The target is a YciI family protein from Oligoflexus.

Target sequence: MKLYIYDLALRPDYHDVSTWDDKVQEVFAQHGEFLNRAVQHGRVMFVGRTDTQPQDNYGLVVFEADNQADAEEFMNQDPAIARGVMMGRAFPFKILRVTDQARKWQAW

Starting binder sequence: SEEEELKKQSEELADMLIKRLKKAKEKVKSGKMTKEELAEKVRKSEIAFKFQAPNPEESFEKLKKAGKEVLQ

Structure prediction before any mutation:
């Protein structure tokens, strides 16, 4: 088991927030549920997102996988990617440093 | 201005979710939806907001308050 990261970005069709209808919002809920479960089960170490305009915004997911193929399979199970609202890329990853202070910034 | 736009987007998202929760409450009153299903919609709305809202602080409190009110 090794560490990987995948990024997330909204596909261009969804850059305008006013067009996020019920279907898109259900995908966002499923995406959040997927990540919450993966954190609870210990598969995902970190979930973060930038706070900027939708067209420039991106998320980061740090997780465990056996190899690149397993990492891409896991990433493609994310409902945001599987259902075509976001796109992402998975890469090998290494945590170089972390501080206990990071915990005070956890939003949820 | 960027910060104001992100706050506006978060407010728009919260308002859309609140509108849907109020519609769902009406379905519960008419027997078309169970209270358990409404509670699930409230939970899902908060998850969707948490992961997508760029400047959530004030707007999230508004959404949480609306969720509590519809479940009363």

Every structure and binding outcome here is computed, and nothing has been measured.

What do L13I in the binder's first helix and K68E in its third do together?

Prediction: The pair is strongly favored by the calculation and becomes the current lead. Leu13 rested on the target's Trp20, and Ile13 reaches Val17 as well, suggesting that its branched side chain suits this hydrophobic patch. Position 68 has no lasting contact either way. In the binder's loop, Asn55 gains a backbone hydrogen bond with the target's Asp51, and Pro56 settles against its Trp108. Neither replacement can be credited alone.

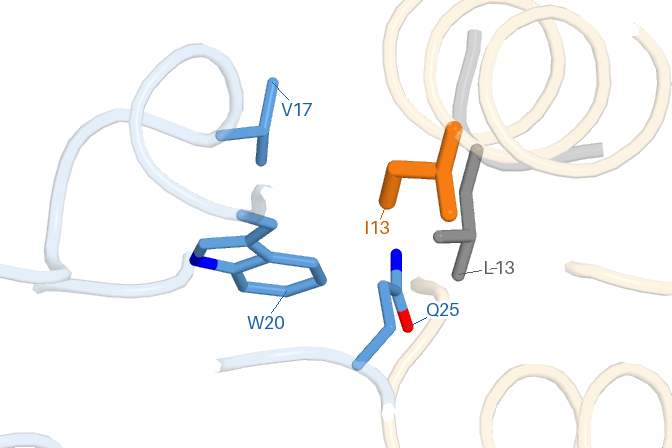
L13I beside the target's Val17, Trp20 and Gln25, with the old side chain gray, the new one orange and target residues blue. Dashes in these pictures mark polar contacts in a single prediction; the discussion ignores those that don't recur across predictions.

How does the first helix take E2L and E12Y?

Prediction: This candidate comes out behind. Leu2 touches the target's Gln53 but cannot make the side-chain hydrogen bond Glu2 had with Thr52. Tyr12 keeps the target's Val17 and adds Ser18, hydrogen bonding to its backbone. Next door, Ile13 loses the target's Trp20, which may outweigh that gain.

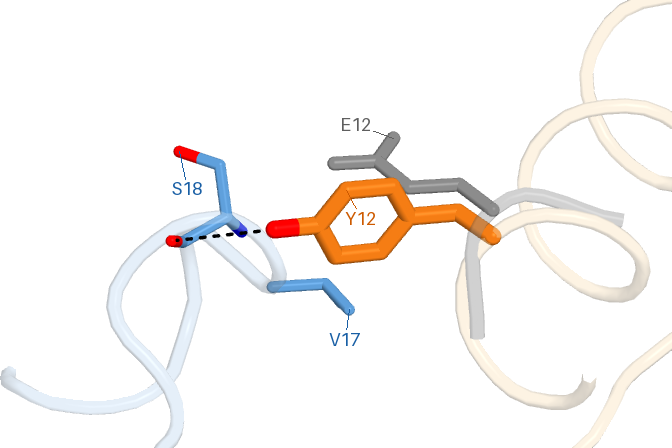
E12Y with the target's Val17 and Ser18.

What about K50E, a charge reversal in the second helix?

Prediction: It is predicted to diminish binding sharply. Like the lysine, Glu50 lies against the target's Trp108, and it adds a backbone hydrogen bond with Arg49, though the binder's Ile13 loses its tryptophan contact. Lysine's long, positively tipped chain may suit the aromatic ring of Trp108 better than a carboxylate does.

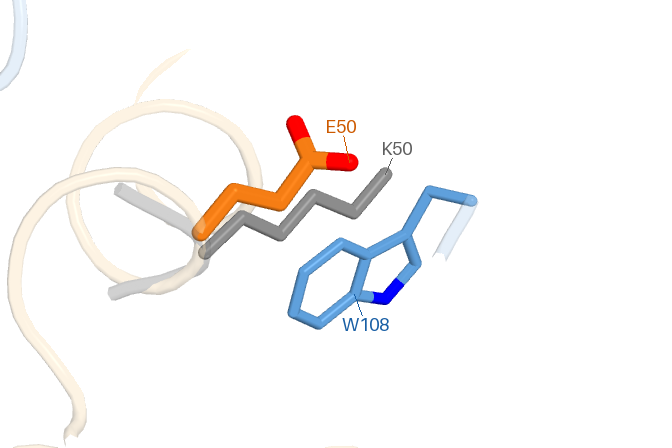
K50E with the target's Trp108.

What happens with P56N in the binder's loop?

Prediction: The replacement is disfavored by the calculation. Pro56 leans on the target's Trp108, while Asn56 finds no stable partner. Proline probably offers both a nonpolar surface for the tryptophan and a stiffer loop.

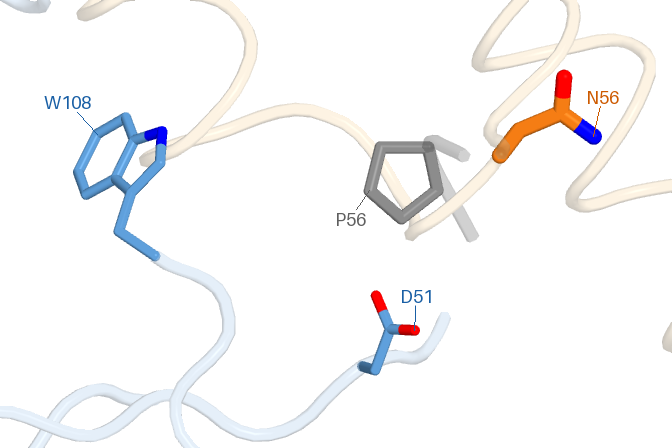
P56N with the target's Asp51 and Trp108.

How do L6F in the first helix and K44D in the second fare?

Prediction: The candidate is much less likely to bind, by the model, which cannot place it reliably. In the current lead, Leu6 sits against the target's Thr52 and Gln53, while Lys44 touches Ala29 and forms a salt bridge with Glu26. Aspartate could repel that glutamate, and phenylalanine could crowd the target's loop, but their effects are not separated.

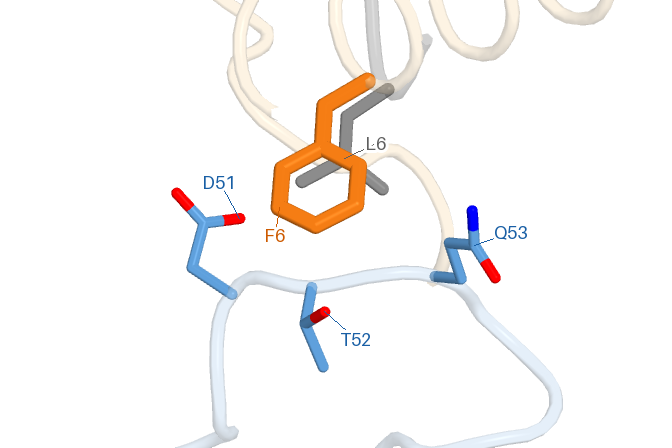
L6F with the target's Asp51, Thr52 and Gln53.

And L17Q in the first helix, with F51L in the second?

Prediction: Together they are predicted to be very harmful. Gln17 keeps leucine's contact with the target's Gln25 and adds a hydrogen bond. Phe51 covered the target's Gly32, Leu35 and Asn36, whereas Leu51 reaches His31 and Gly32, keeping the backbone bond with Arg49. Lost aromatic coverage is a plausible cause, though Gln17 may contribute.

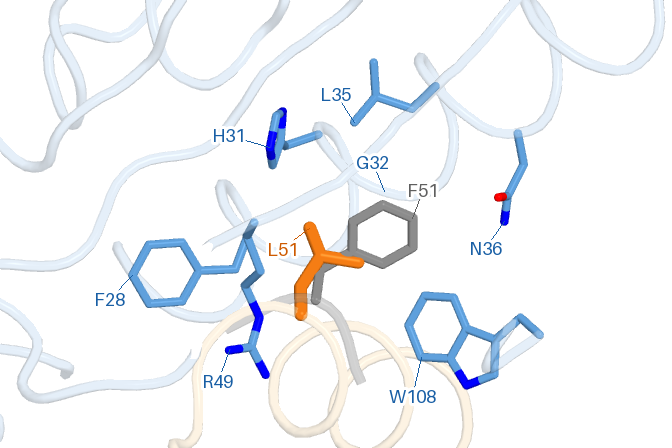
F51L with target residues including His31, Gly32, Leu35, Asn36 and Arg49.

What does M16F do in the first helix?

Prediction: It is predicted to diminish binding. Met16 only grazes the target's Val17, Ser18 and Trp20, while Phe16 presses against Asp21, Asp22 and Gln25. These polar residues may be poor company for a hydrophobic ring, and the binder's Ile13 also loses the target's Trp20.

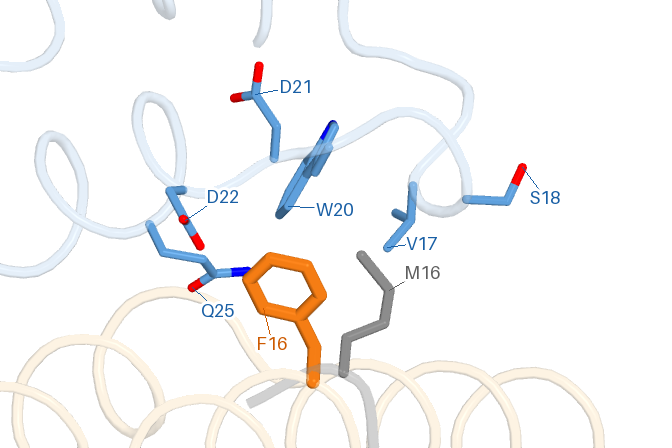
M16F with target residues including Trp20, Asp21, Asp22 and Gln25.

How about M16I at the same position?

Prediction: This candidate is less likely to bind, by the model. Methionine's light touch gives way to no lasting contact, although the binder's Lys44 and Lys50 gain interactions. Since phenylalanine also falls short, a flexible, unbranched chain may fit best here.

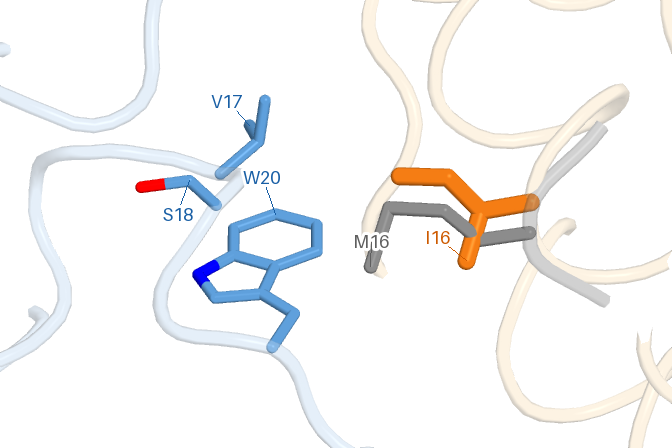
M16I with the target's Val17, Ser18 and Trp20.

Where do I47Q in the second helix and N55E in the loop leave the design?

Prediction: It comes out far behind. Gln47 still covers the target's Ala29 and Gly32, but brings a polar group to a nonpolar spot. Glu55 loses Asn55's backbone bond with the target's Asp51 and puts a like charge beside it. The binder's Phe51 also slips off the target's Asn36. Either replacement could be responsible.

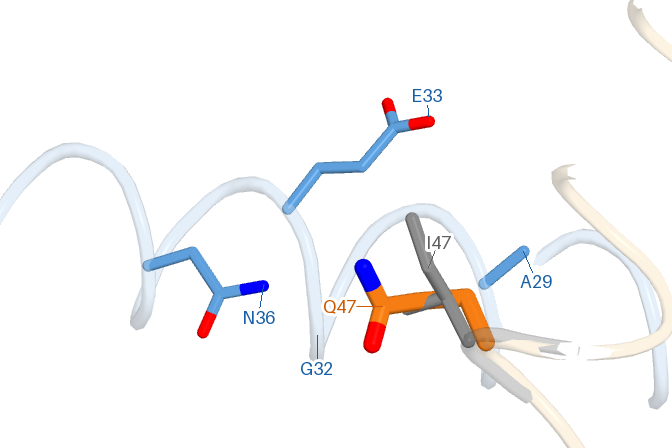
I47Q with the target's Ala29, Gly32, Glu33 and Asn36.

What is the effect of R20S in the first helix?

Prediction: It is predicted to boost binding, and joins L13I and K68E in the current lead. Arg20 formed a salt bridge with the target's Asp22, while Ser20 hydrogen bonds to both Asp22 and Gln25. A short polar side chain may let the helix seat more comfortably. Contacts with the target's loop also shift, with Asp51 and Pro54 gained and Gln53 lost.

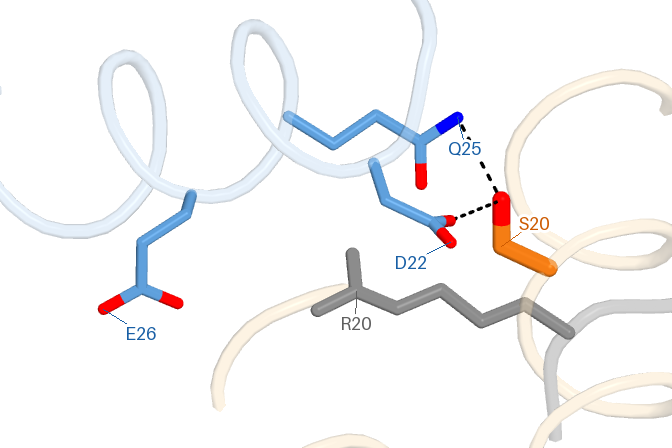
R20S with the target's Asp22, Gln25 and Glu26.

How does the second helix respond to K50H?

Prediction: The replacement is strongly disfavored by the calculation. Lys50 now lies against the target's Trp108 and shares a backbone hydrogen bond with it. His50 also touches and hydrogen bonds to that residue, so local contacts explain little, although Ser20 loses its bond to the target's Gln25. As with glutamate, the loss of lysine's reach or positive charge may matter.

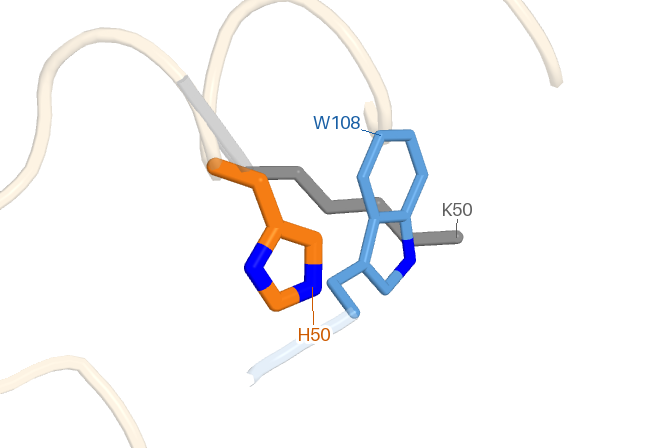
K50H with the target's Trp108.

What if K50H is paired with E12K in the first helix?

Prediction: The pair is predicted to be very harmful, and no dependable binding arrangement emerges. Glu12 only brushes the target's Val17 in the current lead. Because K50H is already costly alone, this says little about Lys12, except that it offers no rescue.

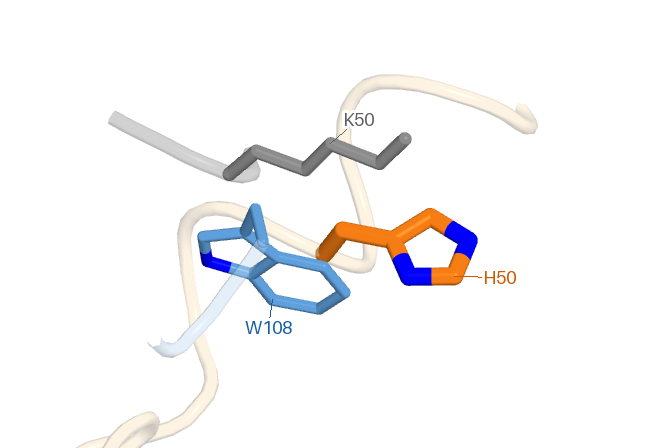
K50H by the target's Trp108, with the candidate overlaid on the earlier design's pose.

And if K50H is paired with M16V?

Prediction: This candidate comes out well behind. In the current lead, Met16 touches the target's Val17 and shares a backbone hydrogen bond with Gln25, whereas the shorter Val16 merely skims the surface. His50 stays on the target's Trp108, but the binder's Phe60 loses it. Histidine alone could account for the result.

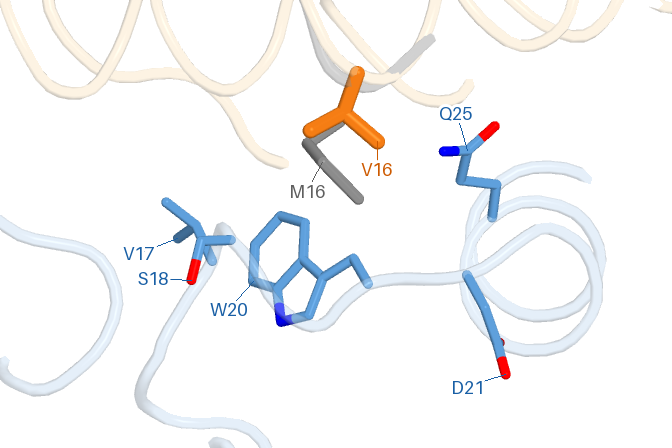
M16V with target residues including Val17, Trp20 and Gln25.

What does F51K do in the second helix?

Prediction: It is predicted to diminish binding greatly, leaving the binder's position uncertain. Phe51 spreads over the target's Gly32, Leu35 and Asn36. Glycine has no side chain, so it leaves room on a helix that a flat ring probably fills much better than a charged, flexible chain.

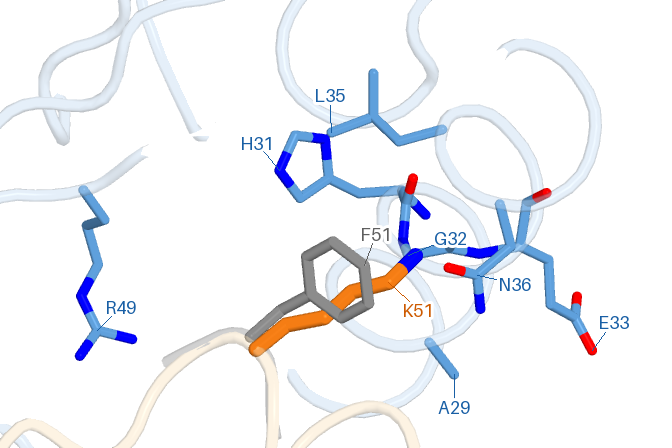
F51K overlaid on the earlier design's pose, with target residues including Gly32, Leu35, Asn36 and Arg49.

How do A48V and F51V, both in the second helix, work out?

Prediction: They are disfavored by the calculation. Ala48 touches the target's Phe28, and Val48 adds Gln25 and Ala29. Val51 keeps the backbone bond with the target's Arg49 but trades Gly32, Leu35 and Asn36 for Trp108. The setback is milder than with the other position 51 candidates, though whether Val48 compensates is unresolved.

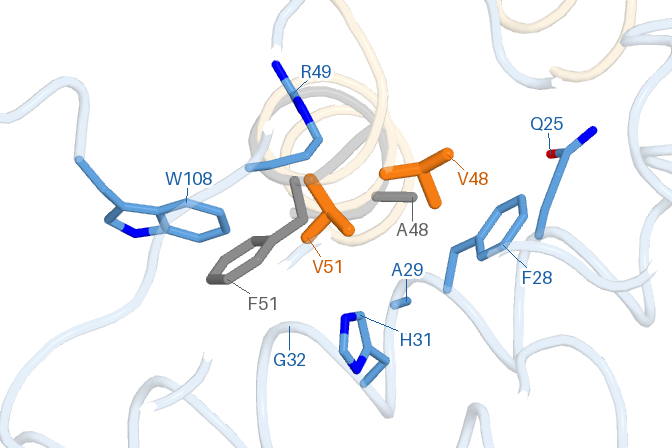
A48V and F51V with target residues including Gln25, Phe28, Ala29, Arg49 and Trp108.

What comes of L17K in the first helix and K44G in the second?

Prediction: The candidate is far less likely to bind, by the model, and has no trustworthy placement. Lys17 puts a charge where leucine met the target's Gln25. Gly44 cannot form the salt bridge with the target's Glu26 and may loosen its own helix. Either could do the damage.

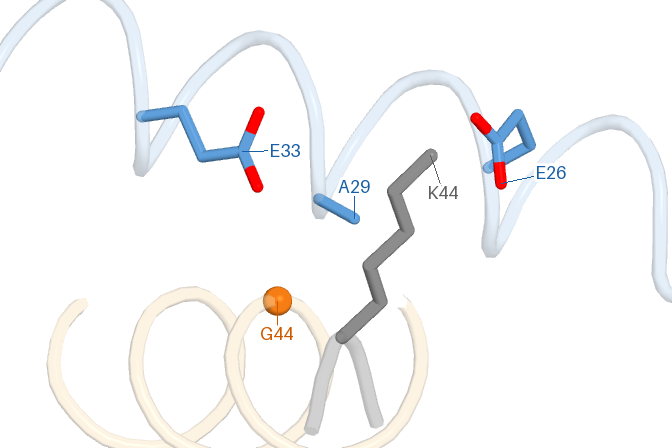
K44G with the target's Glu26, Ala29 and Glu33.

The best design overall carries L13I, R20S and K68E. It comes out far ahead of the start in the prediction, with a confidently modelled interface.

Final sequence: SEEEELKKQSEEIADMLIKSLKKAKEKVKSGKMTKEELAEKVRKSEIAFKFQAPNPEESFEKLKKAGEEVLQ

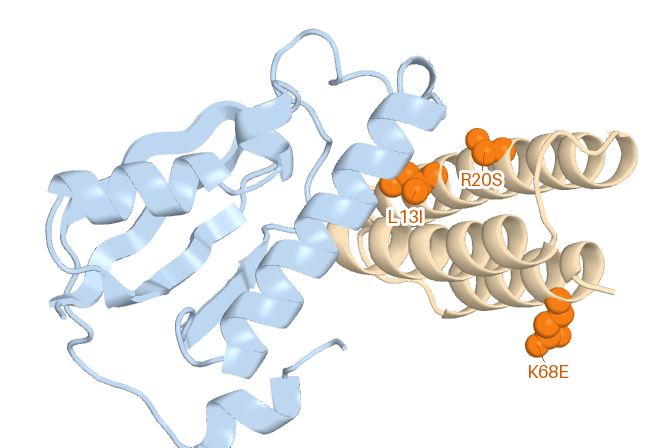
The final complex, with the target pale blue, the binder pale orange and the side chains that differ from the start as orange spheres.

So what does this target want? On the binder's second helix, the predictions favor an aromatic Phe51 over the target's Gly32 and Leu35, and a long, positive Lys50 against its Trp108, which Pro56 also met when tested. Paired replacements suggest, less firmly, keeping Ile47 nonpolar over the target's Ala29 and Lys44 positive beside its Glu26.

On the first helix, they favor a small polar Ser20 facing the target's Asp22 and Gln25, and a flexible Met16. Hydrophobic Ile13 on the target's Val17 and Trp20 also looks useful, although it was never separated from K68E.

The predictions argue against smaller or charged residues at binder position 51, glutamate or histidine at 50, and rigid or branched side chains at 16. Acidic residues beside the target's Glu26 or Asp51 look risky too. Extra contacts alone are a poor guide, since several candidates gain them and still fall behind.